# Reading a minibinder's interface with glutaredoxin-2

The binder covers a patch of helices and loops on mitochondrial glutaredoxin-2 from Elasmobranchii, the sharks and rays. Exposed tyrosines and a proline lie in the middle, with charged and polar side chains on either flank.

Target sequence: MVACLWCTHVSTRLPSVRMGQLFTKLPEAQREAALHFIRNQVVQNCVVIFSKTYCPYCAKAKGIFEEIGANFKAIELDQRKDGDHIQNTLAELTGARTVPRVFVNGKCIGGASDTHKLHSSGKLLPLVLRCSPPCKWDDSYSLPRSH

Starting design, a 90-residue minibinder: SLLSEEEFEKLYEKMRKELDRAMEEEGIDDMDKNFKRDMKEQAEEFVEIVRDEAKGKTKEEIKREFRDFGRELIELIRAYRRRRRRRRRQ

Predicted complex (target, then binder):
Amino acid sequence: MVACLWCTHVSTRLPSVRMGQLFTKLPEAQREAALHFIRNQVVQNCVVIFSKTYCPYCAKAKGIFEEIGANFKAIELDQRKDGDHIQNTLAELTGARTVPRVFVNGKCIGGASDTHKLHSSGKLLPLVLRCSPPCKWDDSYSLPRSH
Amino acid sequence: SLLSEEEFEKLYEKMRKELDRAMEEEGIDDMDKNFKRDMKEQAEEFVEIVRDEAKGKTKEEIKREFRDFGRELIELIRAYRRRRRRRRRQ
């Protein structure tokens, strides 16, 4: 019923939905914890790869950064109990659920395809070299309230 | 690209069927839902990348890429099963 009442009470009127059937995407506490974690990693590290240990495109993205000599922080979501919450929050922030999710200098550059394109065009290394931690968190990553 | 959309879909379906067969053979079940979703998502990312790069490639190069990636995923499925077995025994 209450599509945009994320910050307020659920409407007491439910004309088509009984029992206050709430469409919750992610428990608010878990979402806020995941957002805090993501922000901290992205601010503290020039290159952050949200990853899973068994995913081939995660390995390929890591290889690209190794090839250009860039240090990176890999967050292996499959090795964390909160990995699903982080992955879902990344999807809300960046528009894509897939791994890898790659951040350079505080900004999401995309996934494996985007990383490869930047690398093959010679643009990836300059993005990394411009980084001066602590990196600036992009305030445009505010999560939509209608989730 | 030299491949039609129908030809891309046939290559993807063949690769997907091979992956499904490998998962069944290795006993990847409902307890492995996240792994199964991850494999599907990796295959979808592969197809997107191949479509983006198709202009510069022959049909044979693209078919080889599907075979090679399919083999890589199958080996990953086998490695995942070995890791899962070790965890359950330890």

All structures and effects described here come from models, and none has been checked by experiment. Each mutant is compared with the baseline, the best design up to that point.

## The second helix and its flanks

What does Phe35Leu + Glu41Met do in the binder's second helix?

Prediction: The mutant ranks lower. Leu35 still lies against the target's Tyr54, and Met41 against its Thr98. Farther along, binder Ile49 loses target Ser113, and binder Asp52 loses its salt bridge to target Lys117. Leucine may cover tyrosine less well than a ring does, but neither replacement is tested alone.

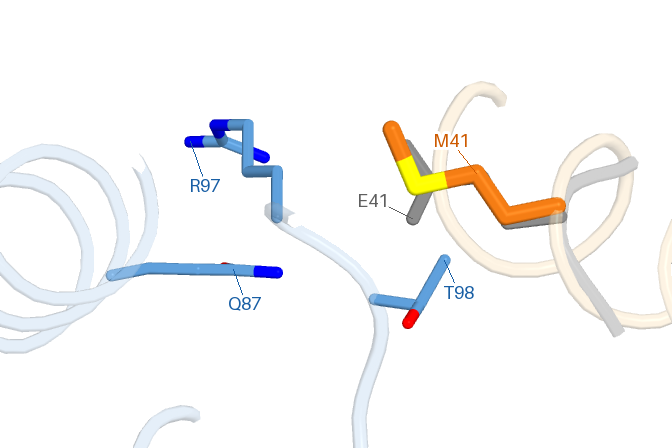
Glu41Met near target Gln87, Arg97 and Thr98, with the old side chain gray, the new one orange and target residues blue. Dashes in these pictures mark polar contacts in a single prediction; the description keeps to bonds found in a majority of the models.

How does Arg37Glu + Asp52Gln fare, toward opposite ends of that helix?

Prediction: It scores above the starting design and becomes the baseline. Binder Arg37 sat against the target's Arg97, positive beside positive, whereas Glu37 only grazes it. Binder Gln52 trades the Lys117 salt bridge for a hydrogen bond to the target's Ser113 backbone and packing against His116 and Lys117. Relieved repulsion and the new polar fit could both contribute.

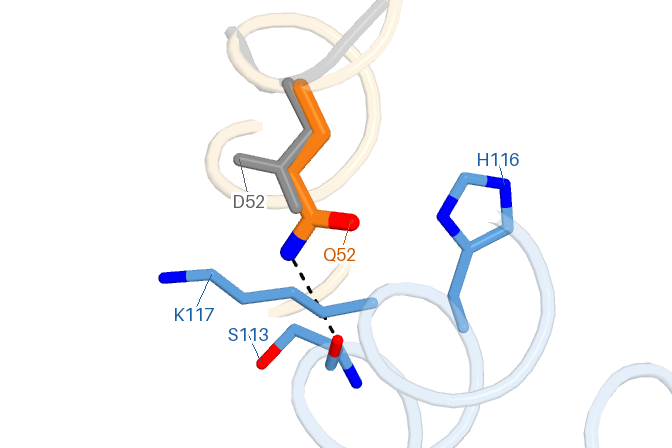
Asp52Gln beside target Ser113, His116 and Lys117, with the old binder laid onto the new pose.

## Around the target's tyrosines and proline

Does Arg83Val, late in the binder's third helix, make a difference?

Prediction: It is severely deleterious. Arg83 only brushes the target's Tyr54, and Val83 makes no lasting contact. So small a change in contacts does not explain the loss, although valine's poor fit in helices might matter.

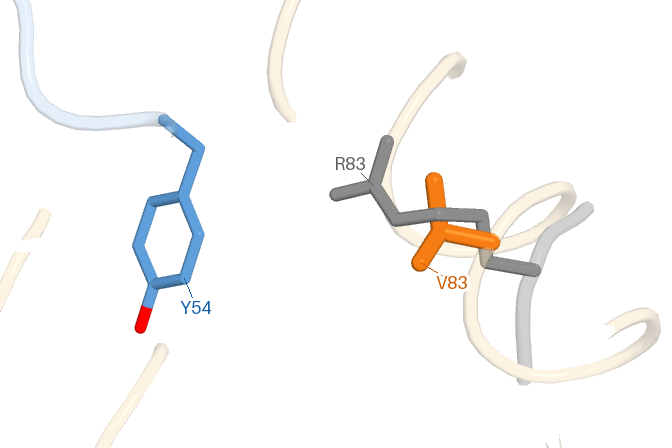
Arg83Val beside target Tyr54.

What about Phe46His, midway along the second helix?

Prediction: The replacement is advantageous and is carried forward. Binder Phe46 packs against the target's Tyr57, and His46 keeps that packing while adding a hydrogen bond. Tyrosine offers both an aromatic face and a hydroxyl, so a polar ring plausibly makes fuller use of it.

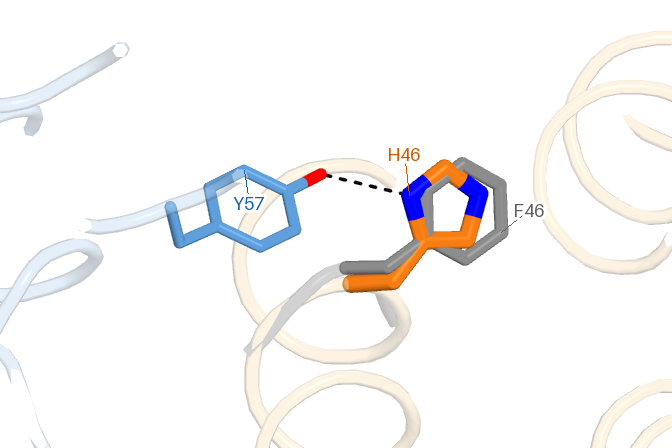
Phe46His beside target Tyr57.

Where does Val50Ala + Leu76Ile rank, with replacements in the second and third helices?

Prediction: It ranks higher, and both replacements stay. Binder Leu76 touches the target's Pro56, while Ile76 reaches Tyr54 too, suggesting that its branching suits this nonpolar surface. Binder Gln42 also regains packing on target Tyr57. Position 50 stays clear of the target, though an indirect benefit from alanine remains possible.

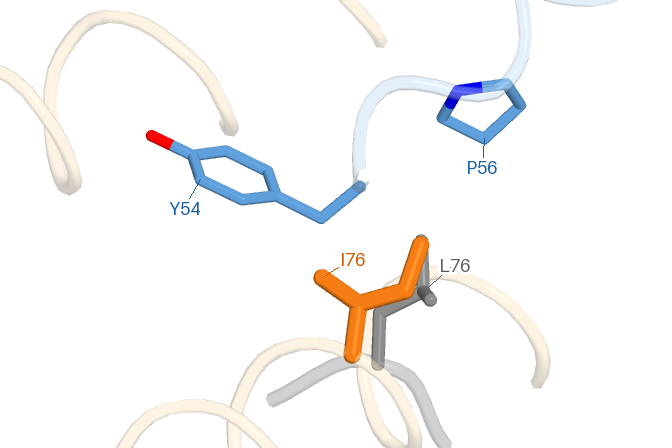
Leu76Ile beside target Tyr54 and Pro56.

What follows from Ala79Arg, farther along the third helix?

Prediction: The effect is neutral, and the baseline stands. Neither side chain keeps in touch with the target, so the added charge appears to find no partner there.

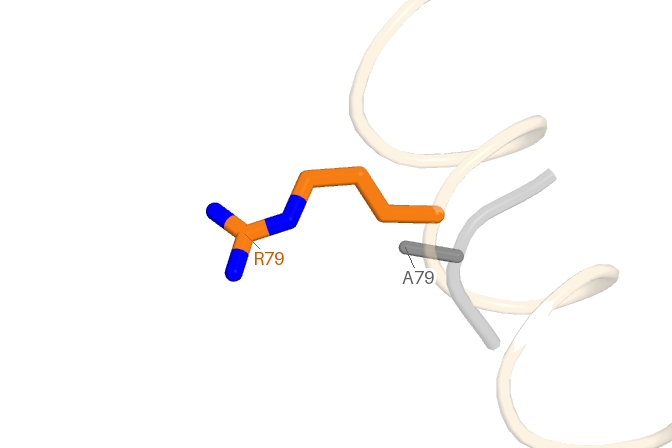
Ala79Arg, with no target residue close enough to draw.

How does the binder respond to Gln42Phe + Phe69Ile, in its second and third helices?

Prediction: It is expected to bind far worse. Binder Gln42 hydrogen-bonds to the backbone of the target's Tyr57 and Val99. Phe42 packs along target Tyr54 through Tyr57 but cannot make those bonds, probably leaving backbone groups unsatisfied. Binder Ile69 retains contact with target Pro56 and Tyr57, yet its smaller side chain may share the blame.

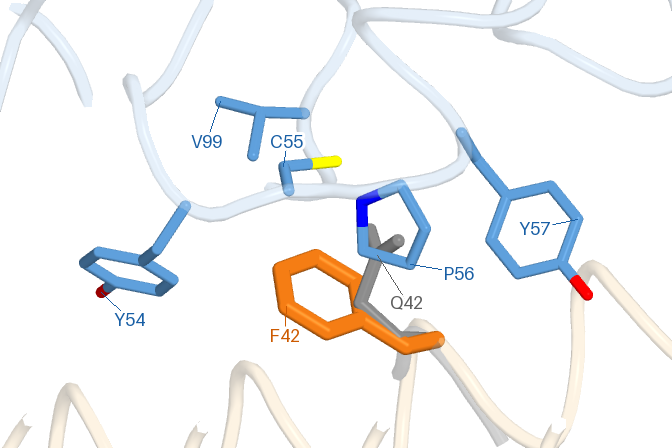
Gln42Phe among target Tyr54, Cys55, Pro56, Tyr57 and Val99.

## The Arg97 edge and the binder's outer positions

What comes of Leu3Met + Gly70Ala, in the binder's opening loop and third helix?

Prediction: The pair is tolerated without gain and is not kept. Neither position holds a contact with the target. A salt bridge between binder Asp38 and target Arg97 disappears at no evident cost.

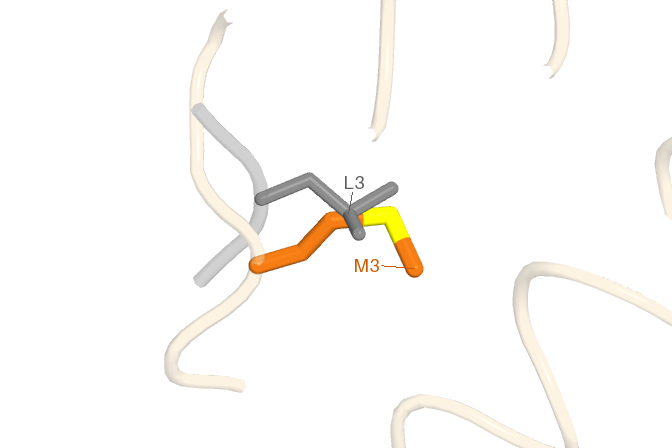
Leu3Met, with no target residue within drawing range.

What happens when Glu41Gly + Glu72Leu removes an acid from each of the second and third helices?

Prediction: The mutant is beneficial and becomes the baseline. Binder Glu41 packed against the target's Arg97 and Thr98 and formed a salt bridge with Arg97, whereas Gly41 scarcely reaches Thr98. Binder Glu37 now pairs with Arg97 in place of Glu41 and Asp38. Binder Leu72 keeps the contact with target Pro56, offering a better nonpolar match. Less crowding of acids or better proline coverage could explain the gain.

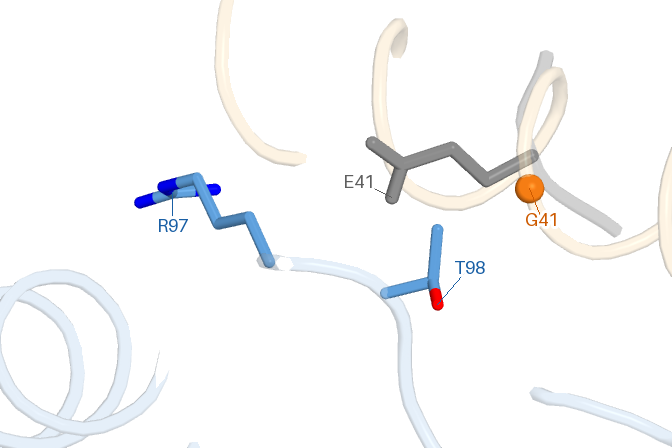
Glu41Gly beside target Arg97 and Thr98.

Does Lys10Arg + Lys40Glu, in the first and second helices, shift the ranking?

Prediction: It scores level with the baseline and is set aside. Neither binder position engages the target before or after, which may be why even a charge reversal goes unnoticed.

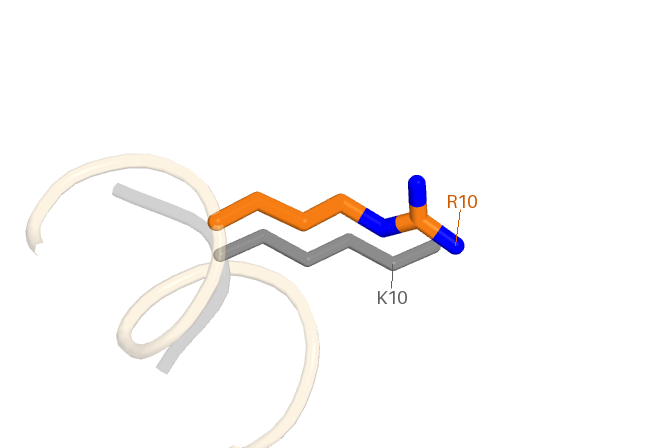
Lys10Arg, with no target residue near enough to show.

And Asp29Thr, in the loop before the second helix?

Prediction: This is neutral, leaving the baseline unchanged. Neither aspartate nor threonine makes steady contact with the target, so the charge seems dispensable.

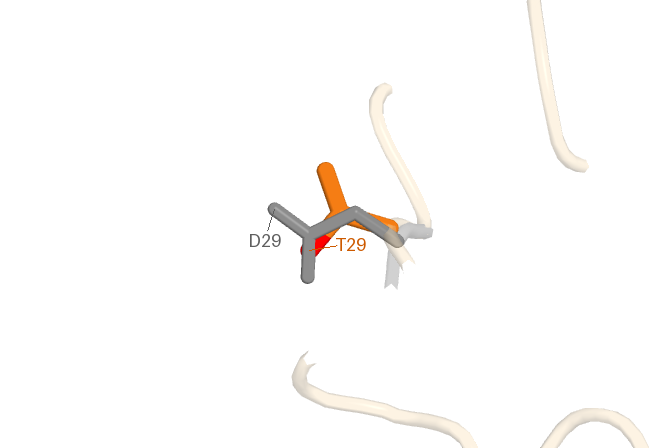
Asp29Thr, with no target residue nearby to draw.

## The polar rim and the binder's loops

How does Glu45Arg + Phe69Leu, in the second and third helices, compare?

Prediction: It scores below the baseline. Binder Glu45 hydrogen-bonds to the backbone of the target's Ala112 and Ser113 and to the serine side chain. Arg45 keeps only the packing on target Tyr57, while binder Glu48 picks up a bond to Ser113. Backbone amides near the start of a helix generally favor an acid, so arginine may be mismatched. Binder Leu69 still touches target Pro56 and Tyr57.

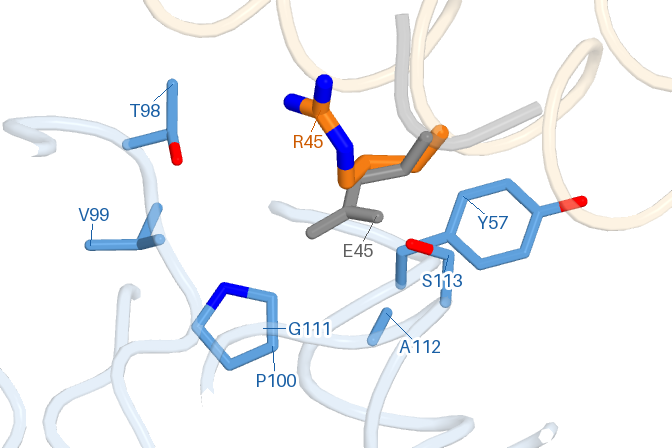
Glu45Arg near target Tyr57, Gly111, Ala112 and Ser113.

What is the effect of Asn34Arg + Ile76Pro, in the same two helices?

Prediction: The combination is damaging. Binder Asn34 hydrogen-bonds to the target's Asp84 and Arg97. Arg34 forms a salt bridge with Asp84 but brings positive charge near Arg97, which loses its pairing with binder Glu37. Binder Pro76 keeps target Tyr54, gives up Pro56 and may distort its own helix. Either replacement could be responsible.

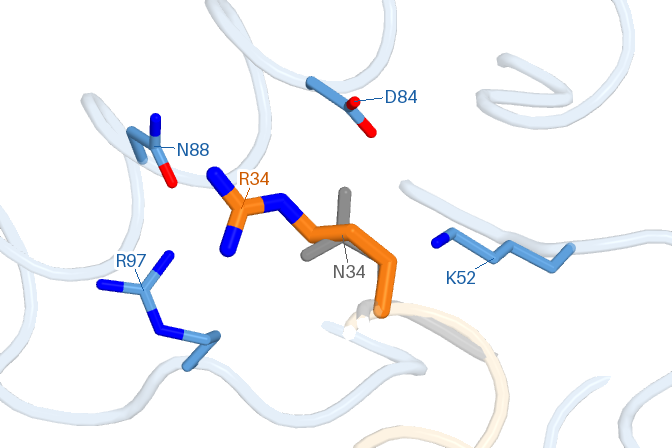
Asn34Arg among target Lys52, Asp84, Asn88 and Arg97.

What if Phe69Leu has a different partner, as Gln52Glu + Phe69Leu?

Prediction: The ranking holds steady, and the baseline remains. Binder Glu52 keeps a hydrogen bond to the target's His116 but loses those to the Ser113 and Lys117 backbone. Leu69 touches only target Tyr57, and binder Asp38 lets go of Tyr54. Tolerance of Leu69 here points toward Arg45 as the earlier problem, without proving it.

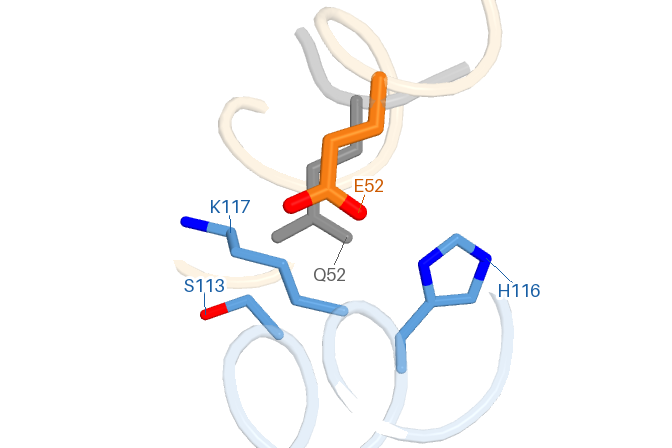
Gln52Glu beside target Ser113, His116 and Lys117.

What does shortening a second-helix acid with Glu45Asp do?

Prediction: It is tolerated, with no advantage, so Glu45 stays. Binder Asp45 packs against the target's Tyr57 and Ala112 but lacks glutamate's hydrogen bonds. Those bonds therefore seem dispensable, and arginine's charge or bulk better explains its mutant's result.

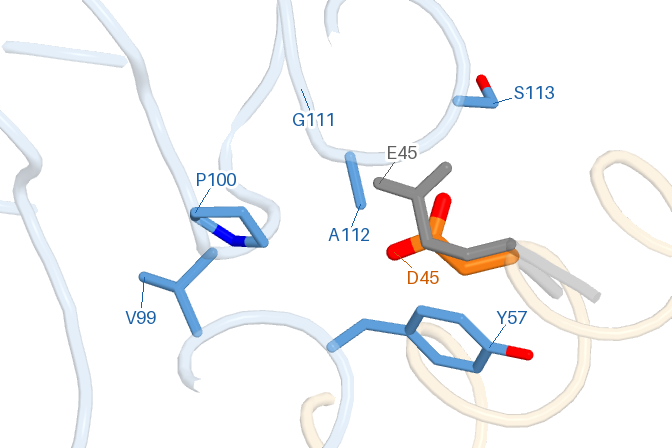
Glu45Asp near target Tyr57, Gly111, Ala112 and Ser113.

Does adding acids to the binder's loops with Leu2Glu + Met31Glu matter?

Prediction: The mutant is neutral and is not adopted. Neither position has a lasting contact with the target, whether nonpolar or charged.

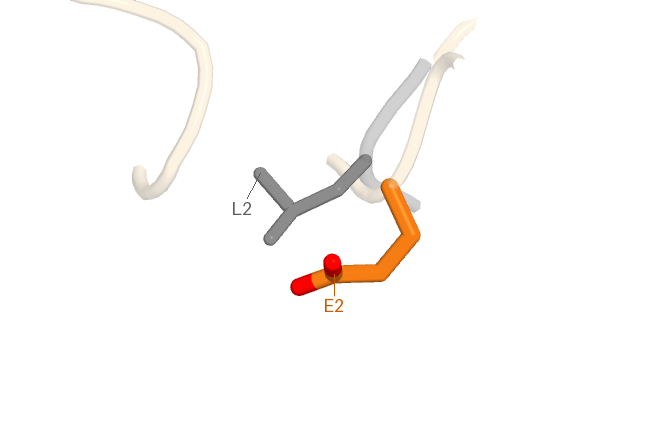
Leu2Glu, with no target residue close enough to appear.

## The whole interface

The best design carries Arg37Glu + Glu41Gly + Phe46His + Val50Ala + Asp52Gln + Glu72Leu + Leu76Ile. It ranks far higher than the start, and its interface is modelled with confidence.

Final sequence: SLLSEEEFEKLYEKMRKELDRAMEEEGIDDMDKNFKEDMKGQAEEHVEIARQEAKGKTKEEIKREFRDFGRLLIEIIRAYRRRRRRRRRQ

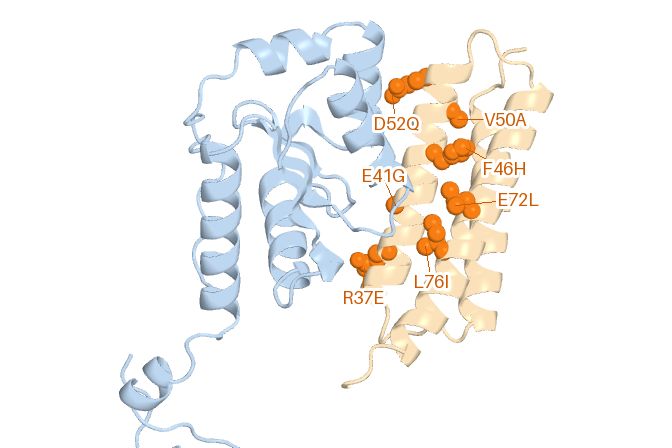
The final complex, with the target pale blue, the binder pale orange and side chains that differ from the start as orange spheres.

The predictions favor nonpolar cover for the target's Tyr54, Pro56 and Tyr57, supplied by binder Phe35, Met39, Ile49, Phe69, Leu72, Leu73 and Ile76. Within that cover they favor well-placed polar groups: binder His46 against Tyr57, and Gln42 reaching the target backbone. At the edges, the favored binder has Glu37 facing target Arg97, Asp38 facing Lys52, an acid at 45 near Ser113, and glutamine or glutamate at 52 beside His116.

They argue against positive charge near the target's Arg97 and against arginine at binder position 45, phenylalanine at 42 or proline at 76, although each is judged alongside another replacement. Valine in place of binder Arg83 is disfavored on its own, despite how little that position touches the target.